Nanobody variants against a Flavobacterium DUF1493 family protein

The surface this nanobody covers on its target, a DUF1493 family protein from Flavobacterium, is made of helices and a short stretch of loop, with hydrophobic side chains lying among acidic and basic ones. All structures and binding outcomes described here are computed, not measured.

Target sequence: MPLSLGLRDEENERINNQLKKLISLVFVPDGWSDTTADEDLSQIGLSLGKLKGITPDELNNHLKDTGLDWANIELFADFMAELSQKQEFENLKPKAVSLYSFIQMGSKMFSFDITSKIARLKQ

Starting nanobody sequence: EVQLLESGGGEVQPGGSLRLSCAASGFTLSGDLMSWYRQAPGKQREWVSYIIYAGIIGYAESVKGRFTISRDNAKNTLYLQMSSLRAEDTAVYYCAKRPPFSASGSSESGFDVWGQGTLVTVKP

Computed backbone of the complex, before any changes:
Amino acid sequence: MPLSLGLRDEENERINNQLKKLISLVFVPDGWSDTTADEDLSQIGLSLGKLKGITPDELNNHLKDTGLDWANIELFADFMAELSQKQEFENLKPKAVSLYSFIQMGSKMFSFDITSKIARLKQ
Amino acid sequence: EVQLLESGGGEVQPGGSLRLSCAASGFTLSGDLMSWYRQAPGKQREWVSYIIYAGIIGYAESVKGRFTISRDNAKNTLYLQMSSLRAEDTAVYYCAKRPPFSASGSSESGFDVWGQGTLVTVKP
């Protein structure tokens, strides 16, 4: 039983590193590639096609079942929110809002930063 | 008034180091996407590095391993530590900011505030 905490920290770091690669696709100028995005998303059991079709509740459950902690779920929500600014991905916006709300409810912590992100996204 | 002010440029020998600063006023820089860009004479402005509101950092391939972006939130200041400088690093260096979830995305046009720039010259 005590070993699970150390293994959990290593898993959180592994997932965090995968998310850093994914998020760079939306922040590096001219860095976006559907092929690379699908490769990176596959590491957490997703794809661009899945993201377009998945419901908010299904996405929330998938990320928890995959093992993302609340900090990593916020990083993924940031990725979706930035991606949703592209016309092709506009339907991700309500899913990103849902993820932010999911974090606030599940973590039982109010975050002024997350509240501000939701407000900016709904503009 | 929202402003960015770069400093720390100058002349340096090849292989040398410089640290650029970008002092922000009128906003809290940790809540935005912050970037360094540079423009060499006669060339288009090119992206150098970013740090986003979540603290995630990225670098252009040409500077990876040689440049380090950082921020000091208490001083509301962005930094670019440059090392192993080469002649091709000679440029005016600009810091810029973009709010989260801009309609322009990560493109240069999404950056709403720019500094005036600081010149870095790497001697031949």

Numbering is sequential along each chain and follows no antibody scheme. The starting binder meets the target with its three variable loops, CDR1, CDR2 and CDR3, and with framework residue W47. Every change is in the binder, and each variant is built on the running best, initially the starting design.

Is predicted binding tighter or looser after Y50Q and I52M in CDR2? Far looser. In the starting design, Y50 rests against target F27 and V28, and I52 against F27. The variant cannot be placed reliably, so its contacts are unknown, but flexible side chains may cover this hydrophobic patch less well than a ring and a branched chain.

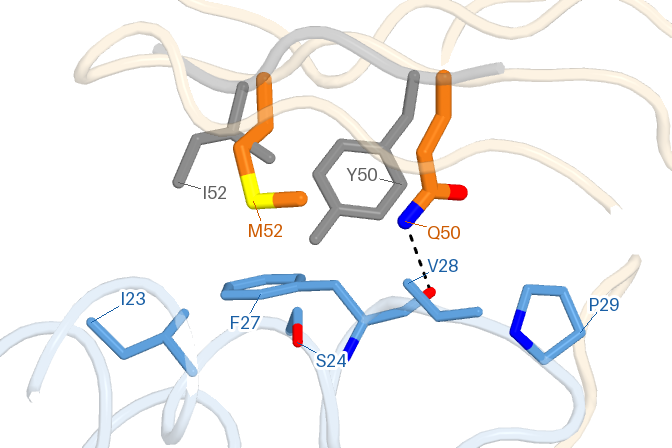
Y50Q and I52M near target F27 and V28, with old side chains in gray, new ones in orange and target residues in blue. Only one of the repeated predictions is pictured each time, with dashes for its possible hydrogen bonds; the text follows the consensus of the predictions, so the two can differ.

Are P100L, G110A and F111Y in CDR3 harmful or helpful to the modelled complex? Helpful, and all three are carried forward. Leucine lies against target R120 as proline does, while binder positions 110 and 111 make no lasting contact before or after. The contacts do not explain the gain or single out any change.

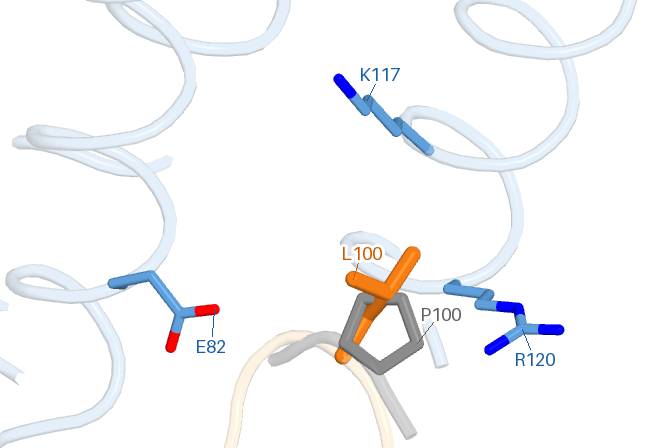
P100L beside target E82, K117 and R120.

True or false: I52M in CDR2 with S106V in CDR3 alters predicted binding very little? False; it deteriorates sharply. Both positions still touch target F27, and binder I56 gains contact with target I23. The loss has no obvious cause in these contacts, though side-chain shape around F27 may matter.

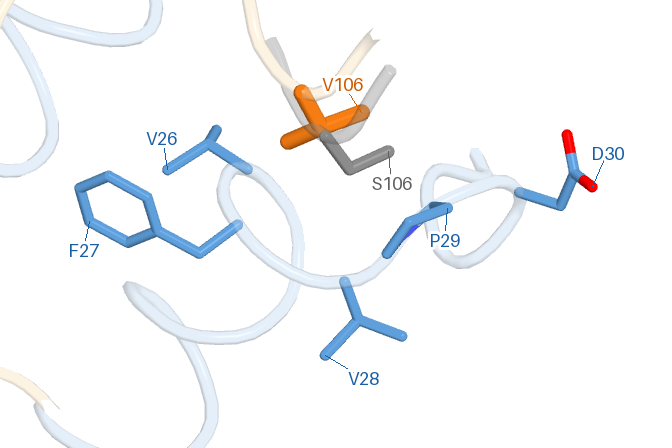
S106V beside the target stretch from V26 to D30.

Do D32L in CDR1, Y53D in CDR2 and L100I in CDR3 leave predicted binding better or worse than in the running best? Far worse. Beforehand, D32 grazes target R120, L100 leans on it, and Y53 touches target I23, F27 and D78 while hydrogen bonding to E82. No dependable arrangement emerges for the variant. An aspartate near acidic D78 and E82 could be repelled, although its effect is not isolated.

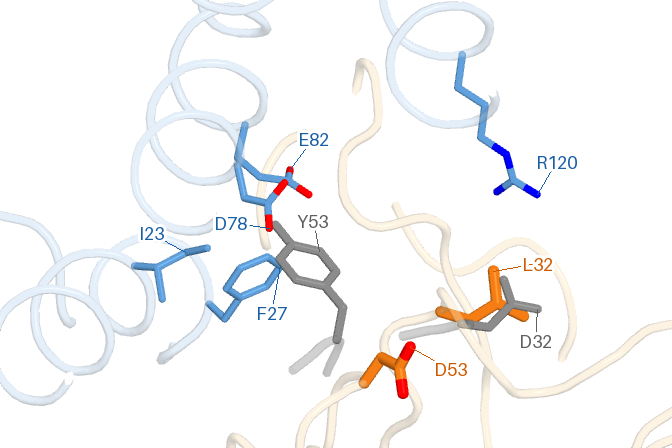
Y53D and D32L overlaid on the earlier design's pose, with target I23, F27, D78, E82 and R120.

What do D32Y and L100D do to expected affinity? They reduce it greatly. Both original residues meet target R120, D32 only faintly. Aspartate might seem a natural partner for that arginine, but the modelled complex is too uncertain to show such a pairing or to tell whether the bulky tyrosine interferes.

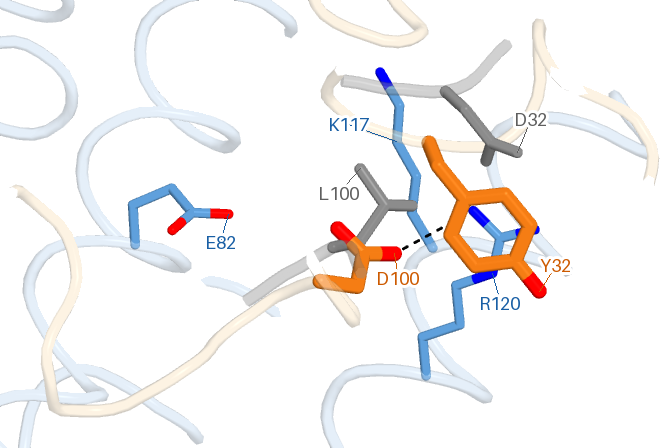
L100D and D32Y with target E82, K117 and R120.

Tighter or looser binding after I52L, L100P and S106T? Much looser, by prediction. L52 still meets target F27 and P100 still meets target R120, but T106 only brushes target F27 and P29, whereas serine sits against F27. Binder F101 also loses target Q85. Threonine branches close to the backbone, like the earlier valine, which may fit poorly here.

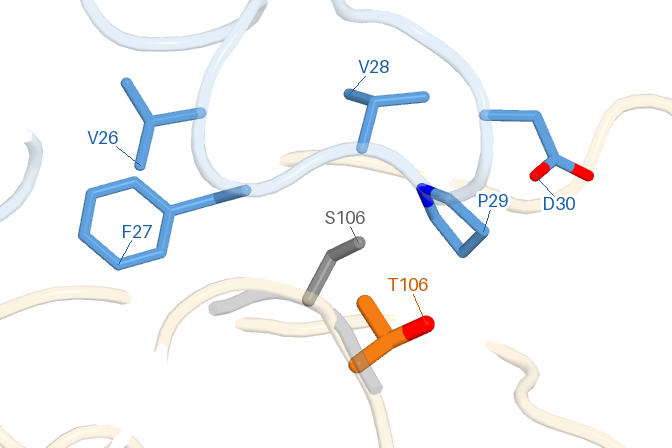
S106T beside target V26, F27 and P29.

Are L100E and S104G, both in CDR3, predicted to harm or help the complex? They help, and both join the running best. Where leucine simply touches target R120, glutamate lies along K117 and R120 and forms a salt bridge with the arginine. Binder position 104 has no persistent contact either way. Charge pairing is a plausible reason for the gain, though glycine could contribute by letting the loop bend.

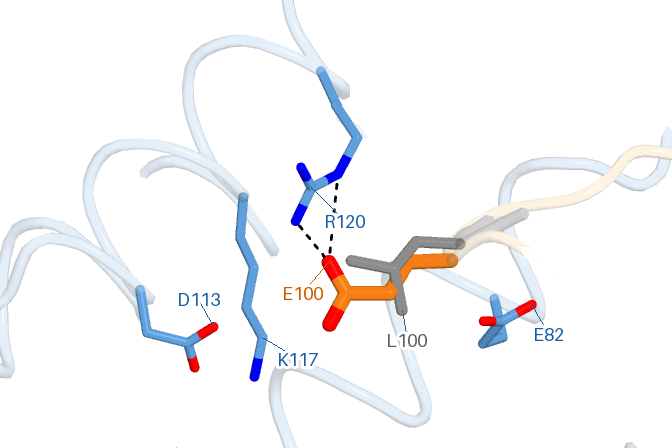
L100E among target E82, D113, K117 and R120.

True or false: R98H and S102H in CDR3 make little difference to computed binding? False; it falls steeply. In the running best, R98 lies against target F27 and forms a salt bridge with E82, while S102 skims target E82 and Q85. The variant has no trustworthy placement. Histidine, shorter than arginine and mostly uncharged, would probably struggle to keep that bridge.

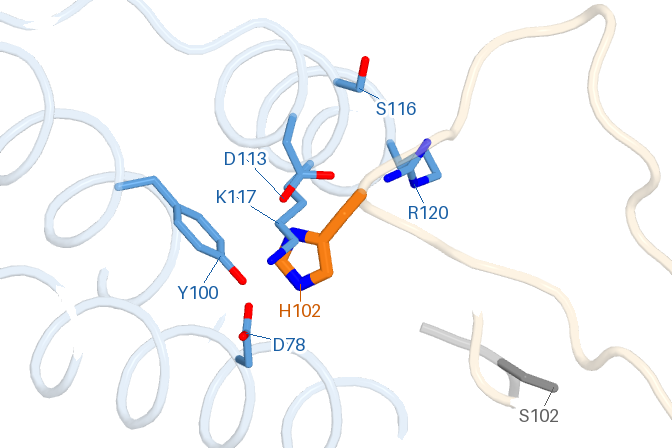
S102H overlaid on the earlier design's pose, with target D78, Y100, K117 and R120.

Is the binder expected to bind better or worse with E100P and F101L in CDR3? Much worse. Proline still touches target R120 but gives up the salt bridge and K117. L101 keeps phenylalanine's backbone hydrogen bond to target E82, yet no longer reaches target Y100 or K117. Binder Y53 trades its packing against target I23, F27 and D78 for a hydrogen bond to D78. Leucine may underfill the ring's space, but the lost charge pair could also matter.

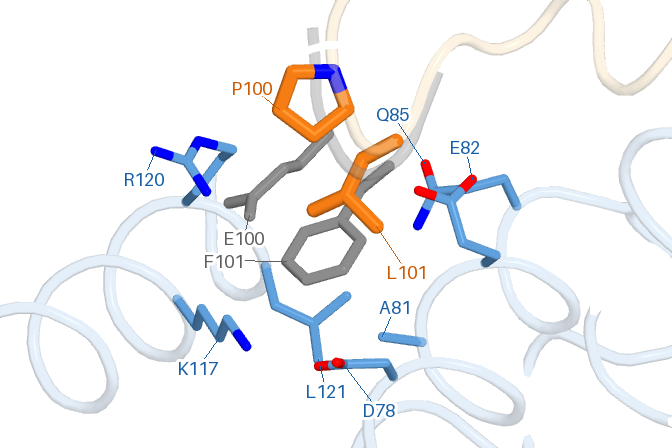
F101L and E100P with target A81, E82, Q85, K117, R120 and L121.

What happens to predicted affinity with E100N and A103Y in CDR3? It drops a long way. Neutral asparagine loses the salt bridge to target R120 and the contact with K117, only grazing E82 and R120. Tyrosine, like alanine, hardly reaches target Q85. Binder Y50 also loses its hydrogen bond to target S24, and binder Y53 leaves target I23 and F27, so the losses seem to go uncompensated.

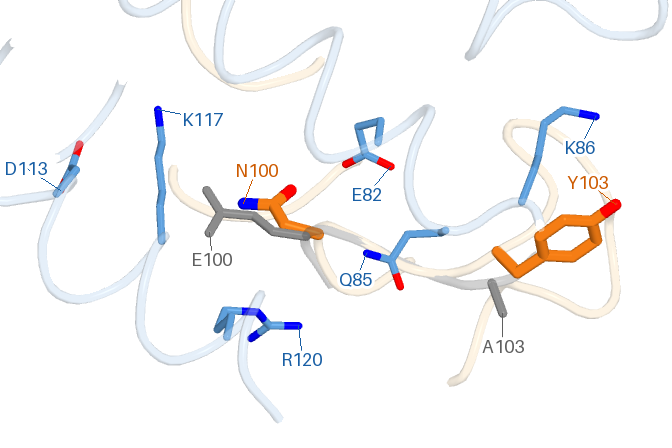
E100N and A103Y with target E82, Q85, K117 and R120.

Does modelled binding tighten or loosen after I52W and E100P? It tightens, and both changes are kept. Isoleucine touches only target F27, whereas tryptophan spans I23, F27 and D78. Binder Y53 gains a hydrogen bond to D78 but leaves I23, and binder Y50 loses its hydrogen bond to target S24 and its contact with V28. Proline stays against target R120 without the salt bridge or K117. The broad tryptophan ring probably outweighs these losses, though it is not tested alone.

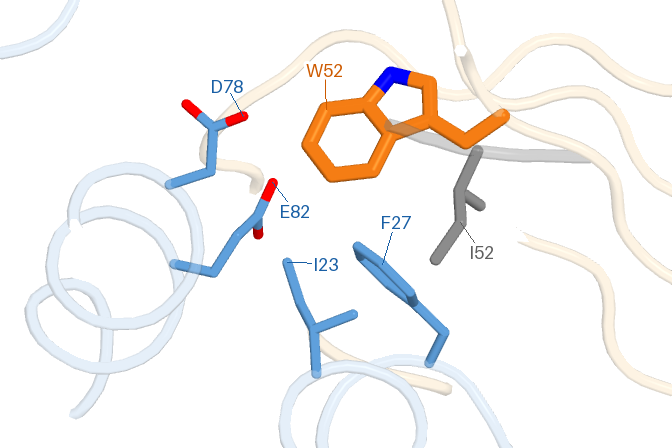
I52W with target I23, F27, D78 and E82.

Are P99Y and P100K in CDR3 helpful or harmful to the predicted complex? Harmful. Y99 lies against target R120 and hydrogen bonds to it, where proline makes only glancing contact. K100 stays against R120, and binder S106 picks up target P29. The added contacts do not account for the decline, which might reflect lysine's positive charge beside arginine or the loss of loop-stiffening prolines.

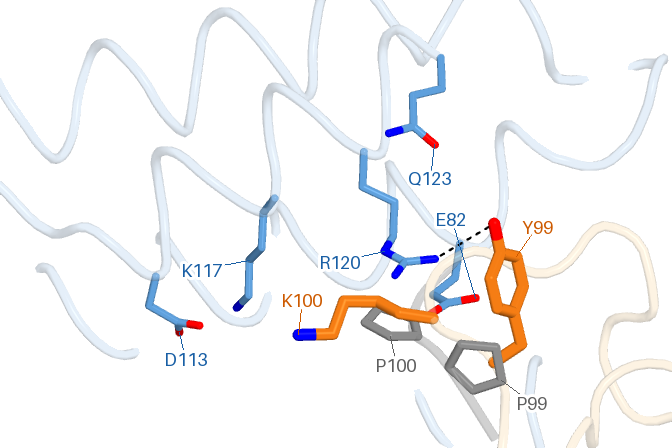
P100K and P99Y near target K117, R120 and Q123.

True or false: Y50P, W52F and R98Q leave expected binding about the same? False; it becomes far weaker. All three original residues touch target F27. Y50 also meets target S24, W52 reaches I23 and D78, and R98 pairs with E82. The variant's position on the target is unresolved, but smaller side chains, a missing charge and proline's backbone constraint could each contribute.

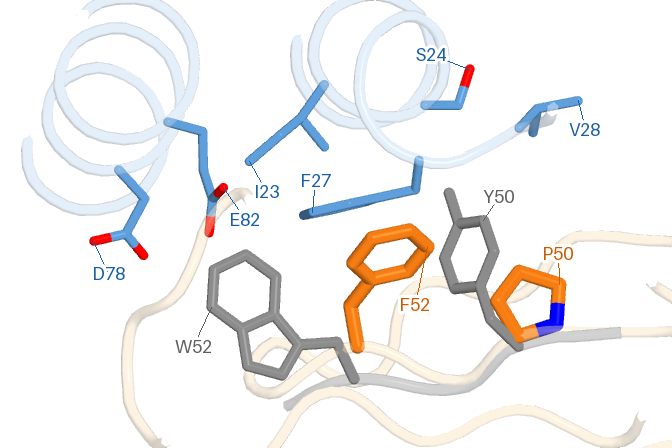
W52F and Y50P overlaid on the earlier design's pose, with target I23, S24, F27 and D78.

Compared with the running best, is computed binding better or worse with F101Y and S102R? Far worse. Tyrosine keeps phenylalanine's contacts and adds a hydrogen bond to target Y100. R102, like serine, just brushes target E82 and Q85, and binder I56 gains target I23. These contacts leave the result unexplained, and show that an extra hydrogen bond need not mean a better design.

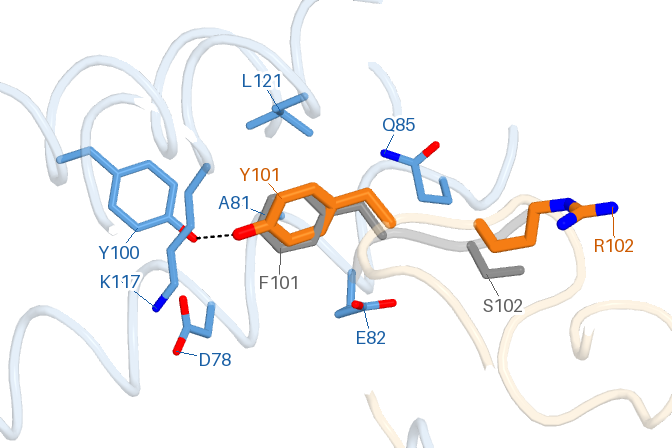
F101Y and S102R with target E82, Q85, Y100 and L121.

How do P100G and S106F affect predicted affinity? They lower it sharply. Glycine only skims target E82 and R120, where proline rests on R120. F106 touches target V26 and K86 but loses serine's contact with F27 and its backbone-to-backbone hydrogen bond with V26. The bulky ring may displace the loop, and new CDR2 contacts with target I23, V28 and L75 evidently do not compensate.

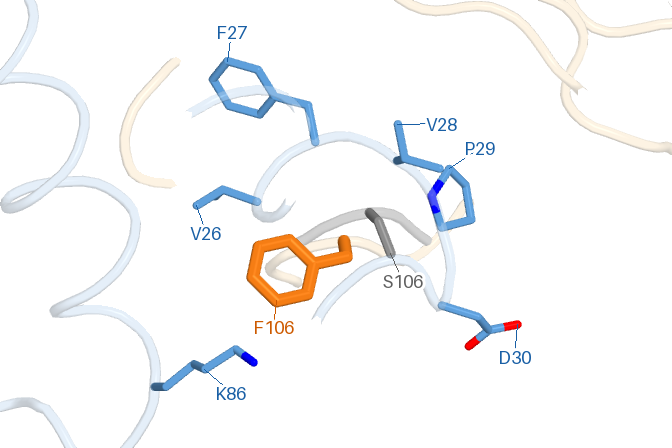
S106F with target V26, F27 and K86.

Tighter or looser after G55D in CDR2 and S106K in CDR3? Binding is predicted to be far looser. Aspartate, like glycine, scarcely meets target K20. Lysine stretches along target V26 through P29 and hydrogen bonds to the backbone of L25, while binder I56 gains target I23. The backbone bond to V26 disappears again, suggesting that wider contact is a poor substitute for serine's close fit.

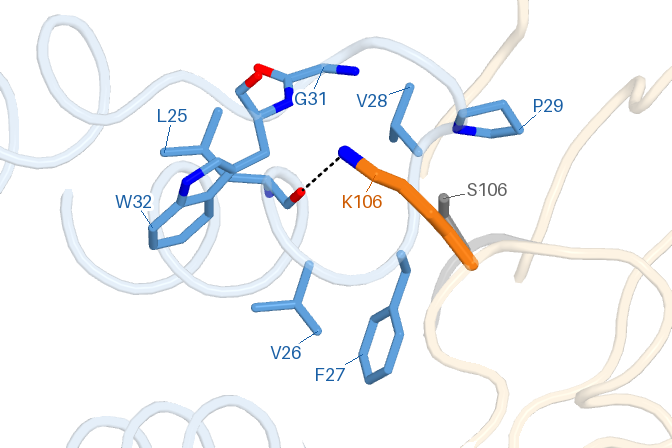
S106K along target L25, V26, F27, V28 and P29.

Do Y53L and S106Y harm or help the computed complex? They harm it greatly. Leucine lacks tyrosine's hydroxyl and loses the hydrogen bond to target D78, only grazing D78 and K117. Y106 touches target V26 and K86 without serine's backbone bond or F27 contact. Binder W52, R98 and F101 lose target I23, F27 and R120, respectively, which suggests a disturbance across the interface.

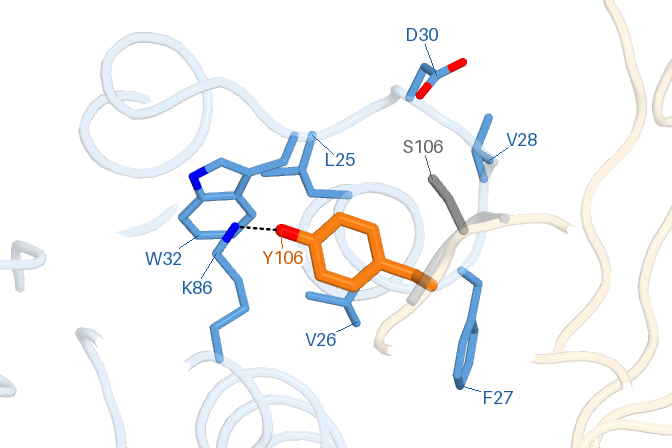
S106Y with target V26, F27, W32 and K86.

True or false: R98L, P100L and S102P have little effect on predicted binding? False; it worsens greatly. In the running best, R98 meets target F27 and E82, P100 rests on R120, and S102 lightly touches E82 and Q85. The new contacts cannot be assigned with confidence. Leucine at 100 appears in an earlier improvement, so suspicion falls more on removing arginine's salt bridge or constraining the loop at 102.

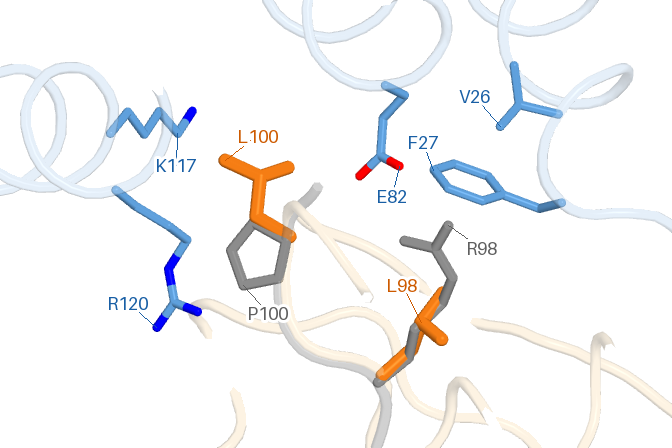
R98L and P100L overlaid on the earlier design's pose, with target F27, E82 and R120.

The best design overall is the variant made with I52W and E100P. It differs from the start by I52W, S104G, G110A and F111Y, with position 100 back at proline. Its predicted binding is far better than the starting design's, and its interface is modelled with confidence.

Final nanobody sequence: EVQLLESGGGEVQPGGSLRLSCAASGFTLSGDLMSWYRQAPGKQREWVSYIWYAGIIGYAESVKGRFTISRDNAKNTLYLQMSSLRAEDTAVYYCAKRPPFSAGGSSESAYDVWGQGTLVTVKP

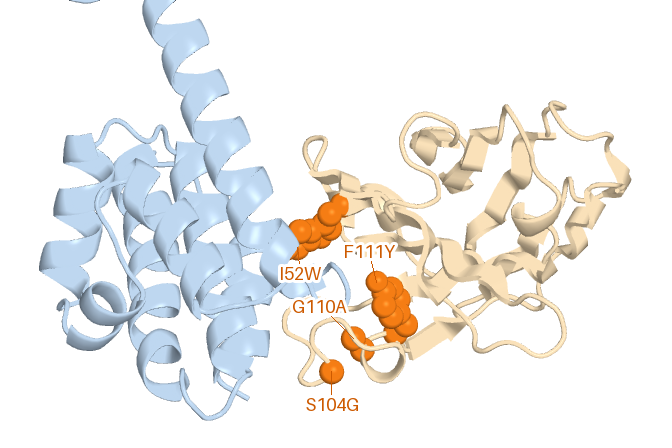
The whole final complex, with the target in pale blue, the binder in pale orange and side chains that differ from the start as orange spheres.

The predictions favor a binder that surrounds target F27, here with L33, Y50, W52, R98 and S106, while binder W47 covers target V28 and P29. Position 52 appears to suit a broad aromatic ring that also reaches target I23 and D78. Nearby, the backbone of binder A54 hydrogen bonds to target K20, and binder I56 lies against K20 and L75. The target's acidic residues take polar partners, with binder Y53 hydrogen bonding to D78 and binder R98 forming a salt bridge with E82.

Elsewhere in CDR3, the predictions favor phenylalanine at 101, set among target A81, E82, Q85, K117, R120 and L121, and a small serine at 106, close to the backbone of target V26. Binder position 100 is more permissive, with proline, leucine and glutamate each meeting target R120 in an improved design. Because every variant combines changes, the cautions are inferences: avoid enlarging binder S106, replacing R98, removing the rings at 50 and 53, or exchanging F101 even for a similar side chain.